Interviewer: Which surface of the target does the binder cover?

Designer: A patch of helices and loops on a DUF952 domain-containing protein from Actinomycetes, where alanines and aromatic rings lie among charged side chains. The binder is a nanobody. Its complexes are modelled, and every binding outcome is a prediction drawn from them.

Interviewer: Here is the target: MSDPILHLTQRYQWDAARAQGVYEISTRGRTLQQEGFIHCSTRTQLPRTAAAFYADLDDLVVLVVDPDRLAVPVRYEAAEPGGEEFPHVYGPIPVEAVVGVEPWR

And the starting nanobody, numbered sequentially: QVQLQESGGGLVQPGGSLRLSCAASGRTSNTYGTSWFRQAPGKEREFVAVASRSGDITFYADSVQGRFTVSRDDAKNTVYLQMNSLKPEDTAVYYCAIGDKGRPADYYAYWGQGTQVTVSA

The predicted pose of the binder on its target:
Amino acid sequence: MSDPILHLTQRYQWDAARAQGVYEISTRGRTLQQEGFIHCSTRTQLPRTAAAFYADLDDLVVLVVDPDRLAVPVRYEAAEPGGEEFPHVYGPIPVEAVVGVEPWR
Amino acid sequence: QVQLQESGGGLVQPGGSLRLSCAASGRTSNTYGTSWFRQAPGKEREFVAVASRSGDITFYADSVQGRFTVSRDDAKNTVYLQMNSLKPEDTAVYYCAIGDKGRPADYYAYWGQGTQVTVSA
Repeated sequence: MSDPILHLTQRYQWDAARAQGVYEISTRGRTLQQEGFIHCSTRTQLPRTAAAFYADLDDLVVLVVDPDRLAVPVRYEAAEPGGEEFPHVYGPIPVEAVVGVEPWR
Repeated sequence: QVQLQESGGGLVQPGGSLRLSCAASGRTSNTYGTSWFRQAPGKEREFVAVASRSGDITFYADSVQGRFTVSRDDAKNTVYLQMNSLKPEDTAVYYCAIGDKGRPADYYAYWGQGTQVTVSA
């Protein structure tokens, strides 16, 4: 398995995805269609992303995604030239690609 | 619509301390937590520390863990970076930045102008 990529989301978003078979939510409930990709993190990036962008939300979970199970590109991109690159998933994440779900504190 | 102003930089000897301030003004109701970055000459900008919007959750780069502390004063809409045990490699321009809730979690919509910190041997 390639190194997993992580996606922080609210539990209810994951519960809905399990019922539908695919996960299509990006940052804080913005959809894949709205954003064009699903924003993800490496394990070392995740705590700072959570502190900076998710601290006001409760009941967060971390989706552990196996990139080898994706049918779509993963691109490591920065929001601006010279910025830090984050993994972006350019399409839906099938629930079968989520190989773990961890509670976020 | 949000303006950030850093202050508190200066020249300090190794082992010394400085406290930086990041004061926010304007329409701050739709912003996220405050992150500190730094950039040394000829190097890429690097993450230093972050405080959540409320100040309850913090995170630090490995290189500053245990030496720097970030905190927030809600009444003043200001985030502080307390820098202790300063080393020459901490020499950089320090910037604060805040994300906007309408953008991805890797986008900082607002940046301050920076404050110079110089740690001279």

How is binding affected by F59L with P104A?

Designer: Very negatively, in the prediction. The binder's Phe59, in CDR2, rests on the target's Pro47 and Arg48, and its Pro104, in CDR3, on Glu35 and Phe37. The variant has no reliable pose. Lost surface or a looser loop could be responsible.

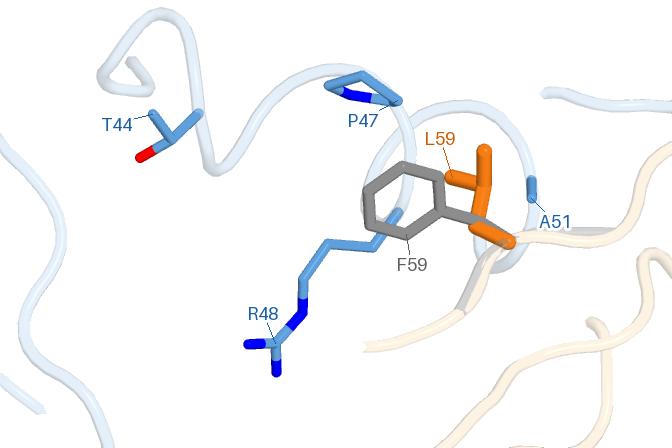
F59L laid onto the earlier pose near target Pro47 and Arg48, with the old side chain gray, the new orange and target residues blue. These views use one predicted model apiece and draw its polar contacts as dashes; the text counts only contacts that most of the models share.

Interviewer: What does Y32L do to affinity?

Designer: It raises predicted affinity, making this the template, the design that further changes build on. In CDR1, leucine gives up tyrosine's hydrogen bond to target Arg28 but still lies against Arg28 and Phe53, while binder Ala105 gains contact with Tyr54. A compact hydrophobic group may fit better here.

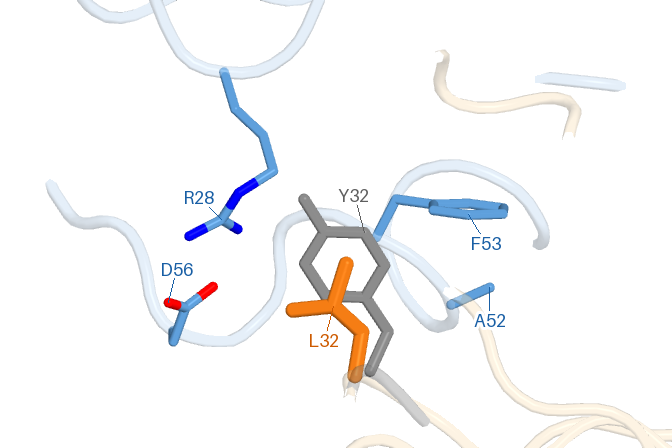
Y32L beside target Arg28 and Phe53.

Interviewer: Is G33F harmful or helpful?

Designer: Very harmful, as modelled, with no convincing pose. The binder's Gly33 makes a backbone-to-backbone hydrogen bond with target Ala52, an approach that probably leaves no room for a ring.

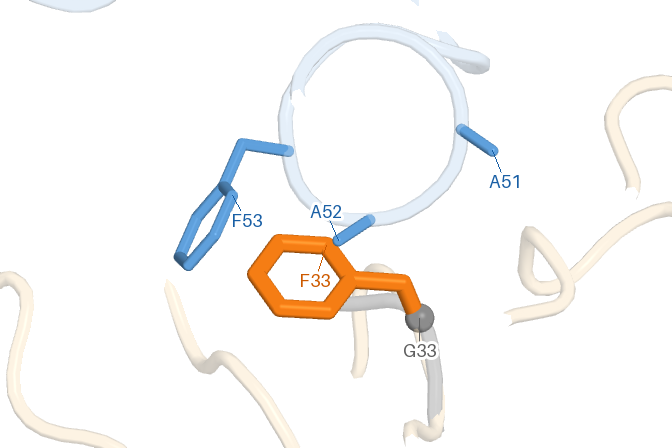
G33F laid onto the earlier pose by target Ala52 and Phe53.

Interviewer: How does binding respond to I57Y with F59E?

Designer: Positively, by prediction, and the pair enters the template. In CDR2, Tyr57 keeps isoleucine's contacts with target Ala55 and Arg105, losing Ala51. Glu59 still leans on Pro47 and Arg48 and adds a salt bridge to Arg105. An acid plausibly suits these arginines, though either change could supply the gain.

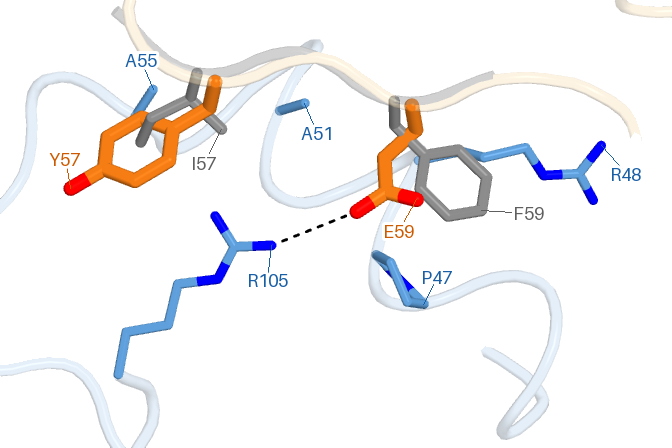
I57Y and F59E near target Arg48, Ala55 and Arg105.

Interviewer: What do A105P and D106G do to affinity?

Designer: They lower the computed affinity. In CDR3, Pro105 trades alanine's backbone hydrogen bond to target Thr27 for one to His39. Gly106 loses aspartate's hydrogen bond to His88 and only grazes His39 and Phe86. Neighbouring contacts with Arg30 and Phe37 also go, suggesting that the loop shifts.

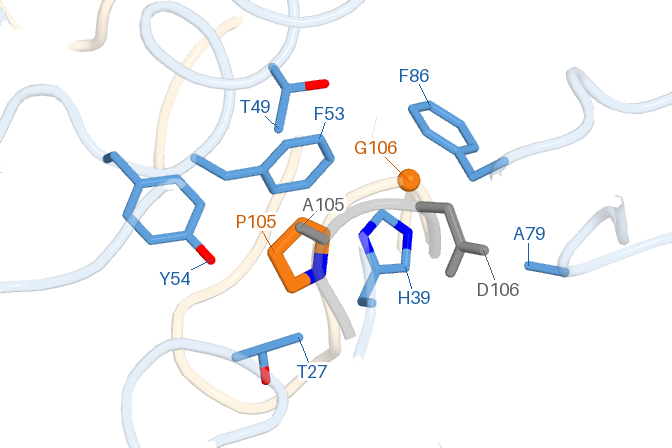
A105P and D106G near target Thr27, His39 and Phe86.

Interviewer: Does Y107T harm or help?

Designer: Neither; it is predicted to be roughly neutral, so the template stands. The binder's Tyr107 rests on target Ala79, which threonine merely brushes. Elsewhere, binder Lys101 gains a salt bridge to Asp56 while Gly102 loses its backbone hydrogen bond to Arg30. The ring seems dispensable.

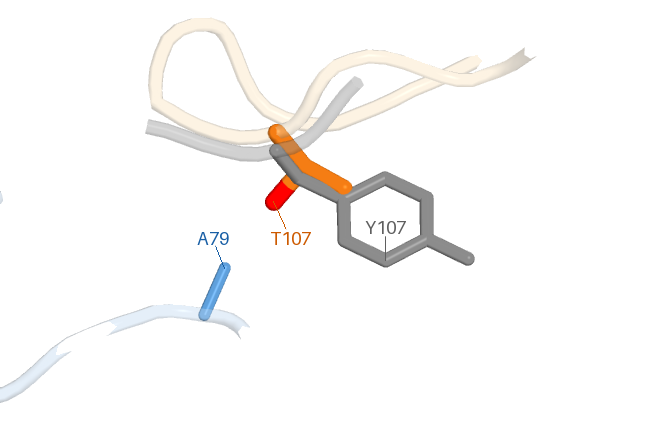
Y107T beside target Ala79.

Interviewer: How is binding affected by Y107K with Y108D?

Designer: The prediction is far worse, and no dependable pose emerges. Charges replace the rings that meet target Ala79 and Phe53. Since position 107 tolerates threonine, I suspect aspartate against Phe53, but the lysine could also contribute.

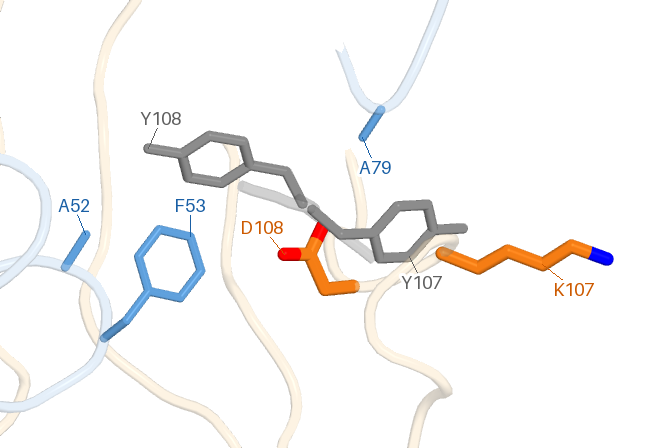
Y107K and Y108D laid onto the earlier pose near target Phe53 and Ala79.

Interviewer: What does G33S do to affinity?

Designer: It sharply lowers predicted affinity, leaving the pose uncertain. Even a small side chain is poorly tolerated at the backbone bond to target Ala52. Glycine may be needed for space or for its unusual backbone angles.

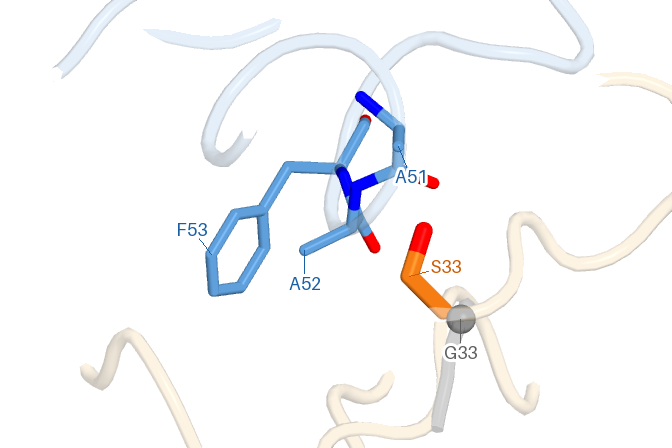
G33S laid onto the earlier pose by target Ala51 and Ala52.

Interviewer: Is S52T harmful or helpful?

Designer: Very harmful, in the model. The binder's Ser52, in CDR2, just skims target Ala51 and Ala55. Threonine presses on both, but binder Tyr57 loses Ala55 and Glu59 loses its salt bridge. The extra methyl may displace those neighbours.

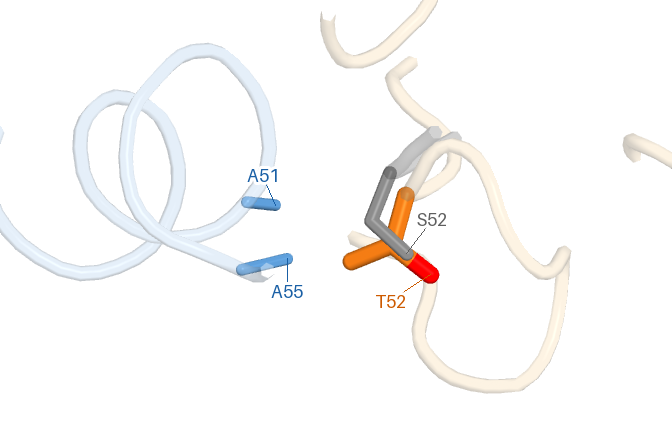
S52T against target Ala51 and Ala55.

Interviewer: How does binding fare with S52I and Y108M?

Designer: Much worse, by prediction, with no credible pose. Isoleucine adds bulk by target Ala51 and Ala55, while methionine replaces the ring against Phe53. Crowding would fit the threonine result, but this round cannot separate the changes.

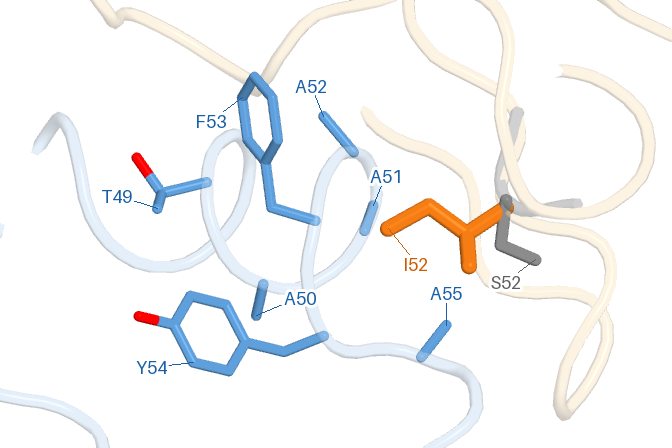
S52I laid onto the earlier pose near target Ala51 and Ala55.

Interviewer: What do L32I and Y107Q do to affinity?

Designer: They lower the modelled affinity. Ile32 keeps target Phe53 but leaves Arg28 for Ala52 and Ala55, while Gln107 retains tyrosine's contact with Ala79. Binder Glu59 also loses Arg48. Isoleucine's branching near the backbone may fit poorly, although it isn't tested alone.

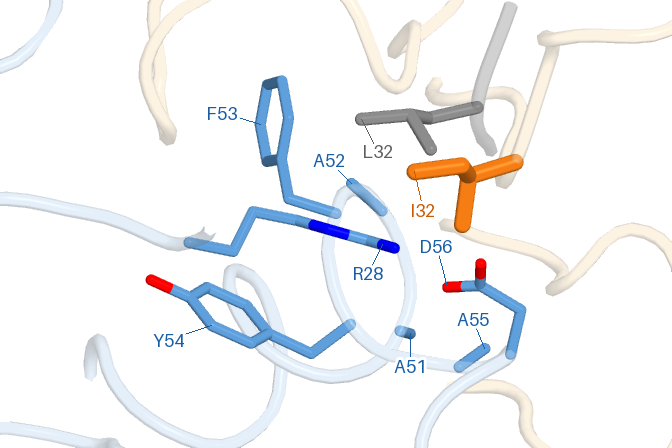
L32I among target Arg28, Ala52, Phe53 and Ala55.

Interviewer: Does S52K harm or help?

Designer: The predicted harm is large, and the binder finds no trustworthy pose. A long, charged side chain replaces serine's light touch on target Ala51 and Ala55. Every larger residue tried here accompanies a steep drop, suggesting that space is tight.

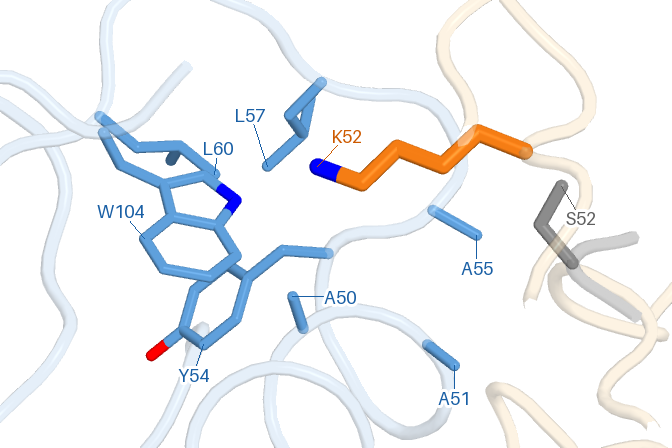
S52K laid onto the earlier pose near target Ala51, Tyr54 and Ala55.

Interviewer: How is binding affected by K101Q?

Designer: Very negatively, according to the prediction. The binder's Lys101, in CDR3, lies near target Arg28, so glutamine removes a likely repulsion. Yet it scarcely reaches Arg28 or Asp56, and binder Gly102 loses its bond to Arg30. Lysine's ability to pair with Asp56 in other variants may matter, but the contacts don't explain so large a drop.

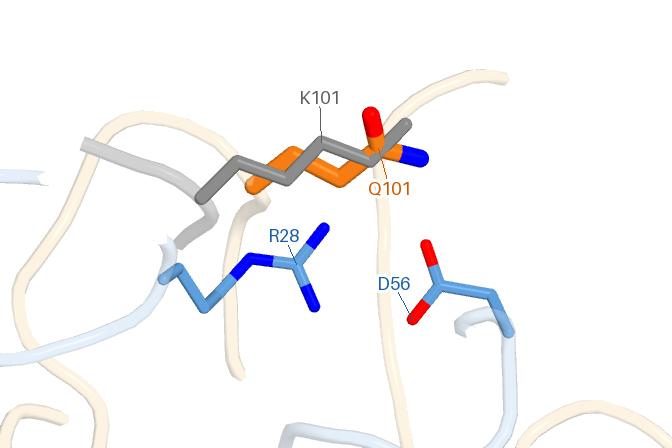
K101Q near target Arg28 and Asp56.

Interviewer: What do Y57T and Y108F do to affinity?

Designer: Nothing meaningful; predicted affinity holds steady and the template stays. Thr57 touches target Ala51 in place of Ala55 and Arg105. Phe108 keeps the contact with Phe53, suggesting that the ring matters more than the hydroxyl.

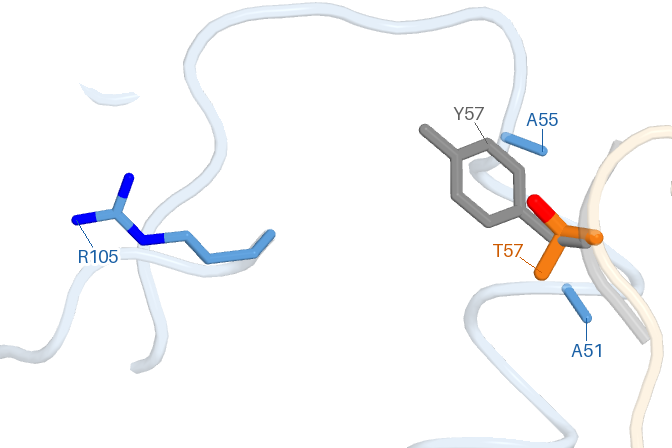
Y57T near target Ala51, Ala55 and Arg105.

Interviewer: Is D106G with Y107T harmful or helpful?

Designer: Helpful, as computed, and both join the template. Gly106 gives up aspartate's contacts with target Phe86 and His88, and both new residues only brush the surface around Phe53 and Ala79. Binder Lys101 now pairs with Asp56 and Pro104 meets Arg30, though Ala105 loses its bond to Thr27.

Y107T alone is neutral, so glycine appears to make the difference in this setting, perhaps by letting CDR3 resettle. Its earlier, poorer showing comes alongside Pro105 and Tyr107.

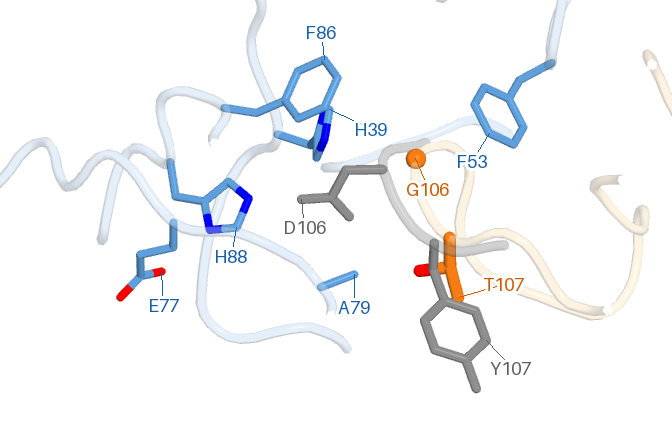
D106G and Y107T near target His39, Phe53 and Ala79.

Interviewer: How does binding respond to E59F with G106D?

Designer: It is predicted to fall steeply. Both restore starting residues. Phe59 covers target Pro47 and Arg48, as glutamate does, and Asp106 regains Phe86 and the hydrogen bond to His88, while binder Pro104 loses Arg30. Extra contacts evidently guarantee nothing, and the loss can't be assigned to either change.

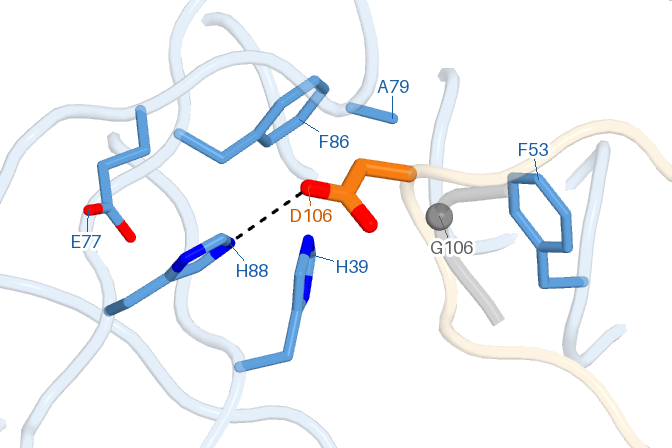
G106D near target His39, Phe86 and His88.

Interviewer: What does P104D do to affinity?

Designer: It greatly lowers expected affinity, with no well-defined pose. The binder's Pro104 sits against target Arg30 and Glu35. Aspartate brings negative charge near that glutamate and removes a ring that may shape CDR3. Lost rigidity would also fit the earlier round containing P104A.

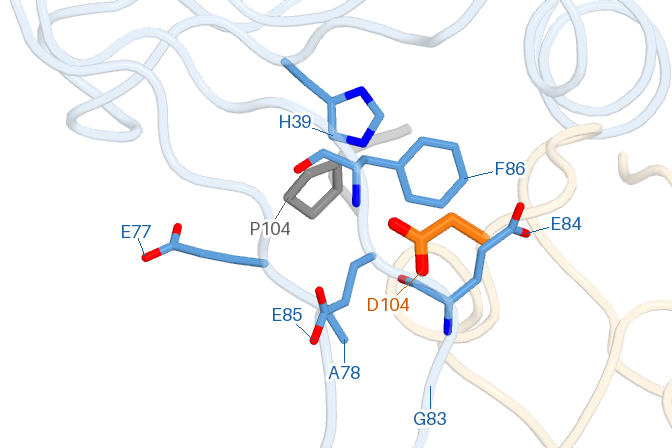
P104D laid onto the earlier pose near target His39, Glu84 and Glu85.

Interviewer: Which design comes out best?

Designer: The one carrying Y32L, I57Y, F59E, D106G and Y107T. It is predicted to bind far better than the start, with a confidently modelled interface.

Its sequence is: QVQLQESGGGLVQPGGSLRLSCAASGRTSNTLGTSWFRQAPGKEREFVAVASRSGDYTEYADSVQGRFTVSRDDAKNTVYLQMNSLKPEDTAVYYCAIGDKGRPAGTYAYWGQGTQVTVSA

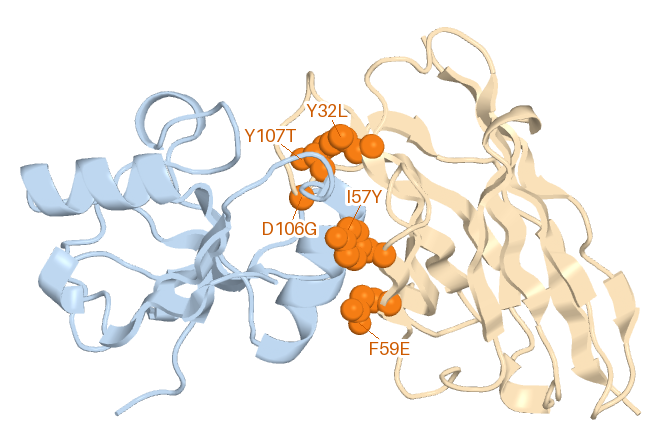
The final complex, with the target pale blue, the binder pale orange and side chains that differ from the start as orange spheres.

Interviewer: So what does this target want from a binder?

Designer: The predictions favor a close fit around the target's Ala51, Ala52 and Phe53. That means binder Gly33 for the backbone bond, a small Ser52, and Leu32 and an aromatic residue at 108 against Phe53, with Val50 and Ala105 adding nonpolar contact. Position 57 seems more permissive.

Around that core, they favor Glu59 beside target Arg48, although its bridge to Arg105 is absent from the final model, and Lys101 paired with Asp56. In the framework, binder Arg45 pairs with Glu80 and Phe47 rests on Arg48, though neither is varied. CDR3 does best with Pro104 followed by Ala105, Gly106 and Thr107.

They argue against any side chain at 33, extra bulk at 52, replacing Lys101 or Pro104, and charging 107 and 108 together.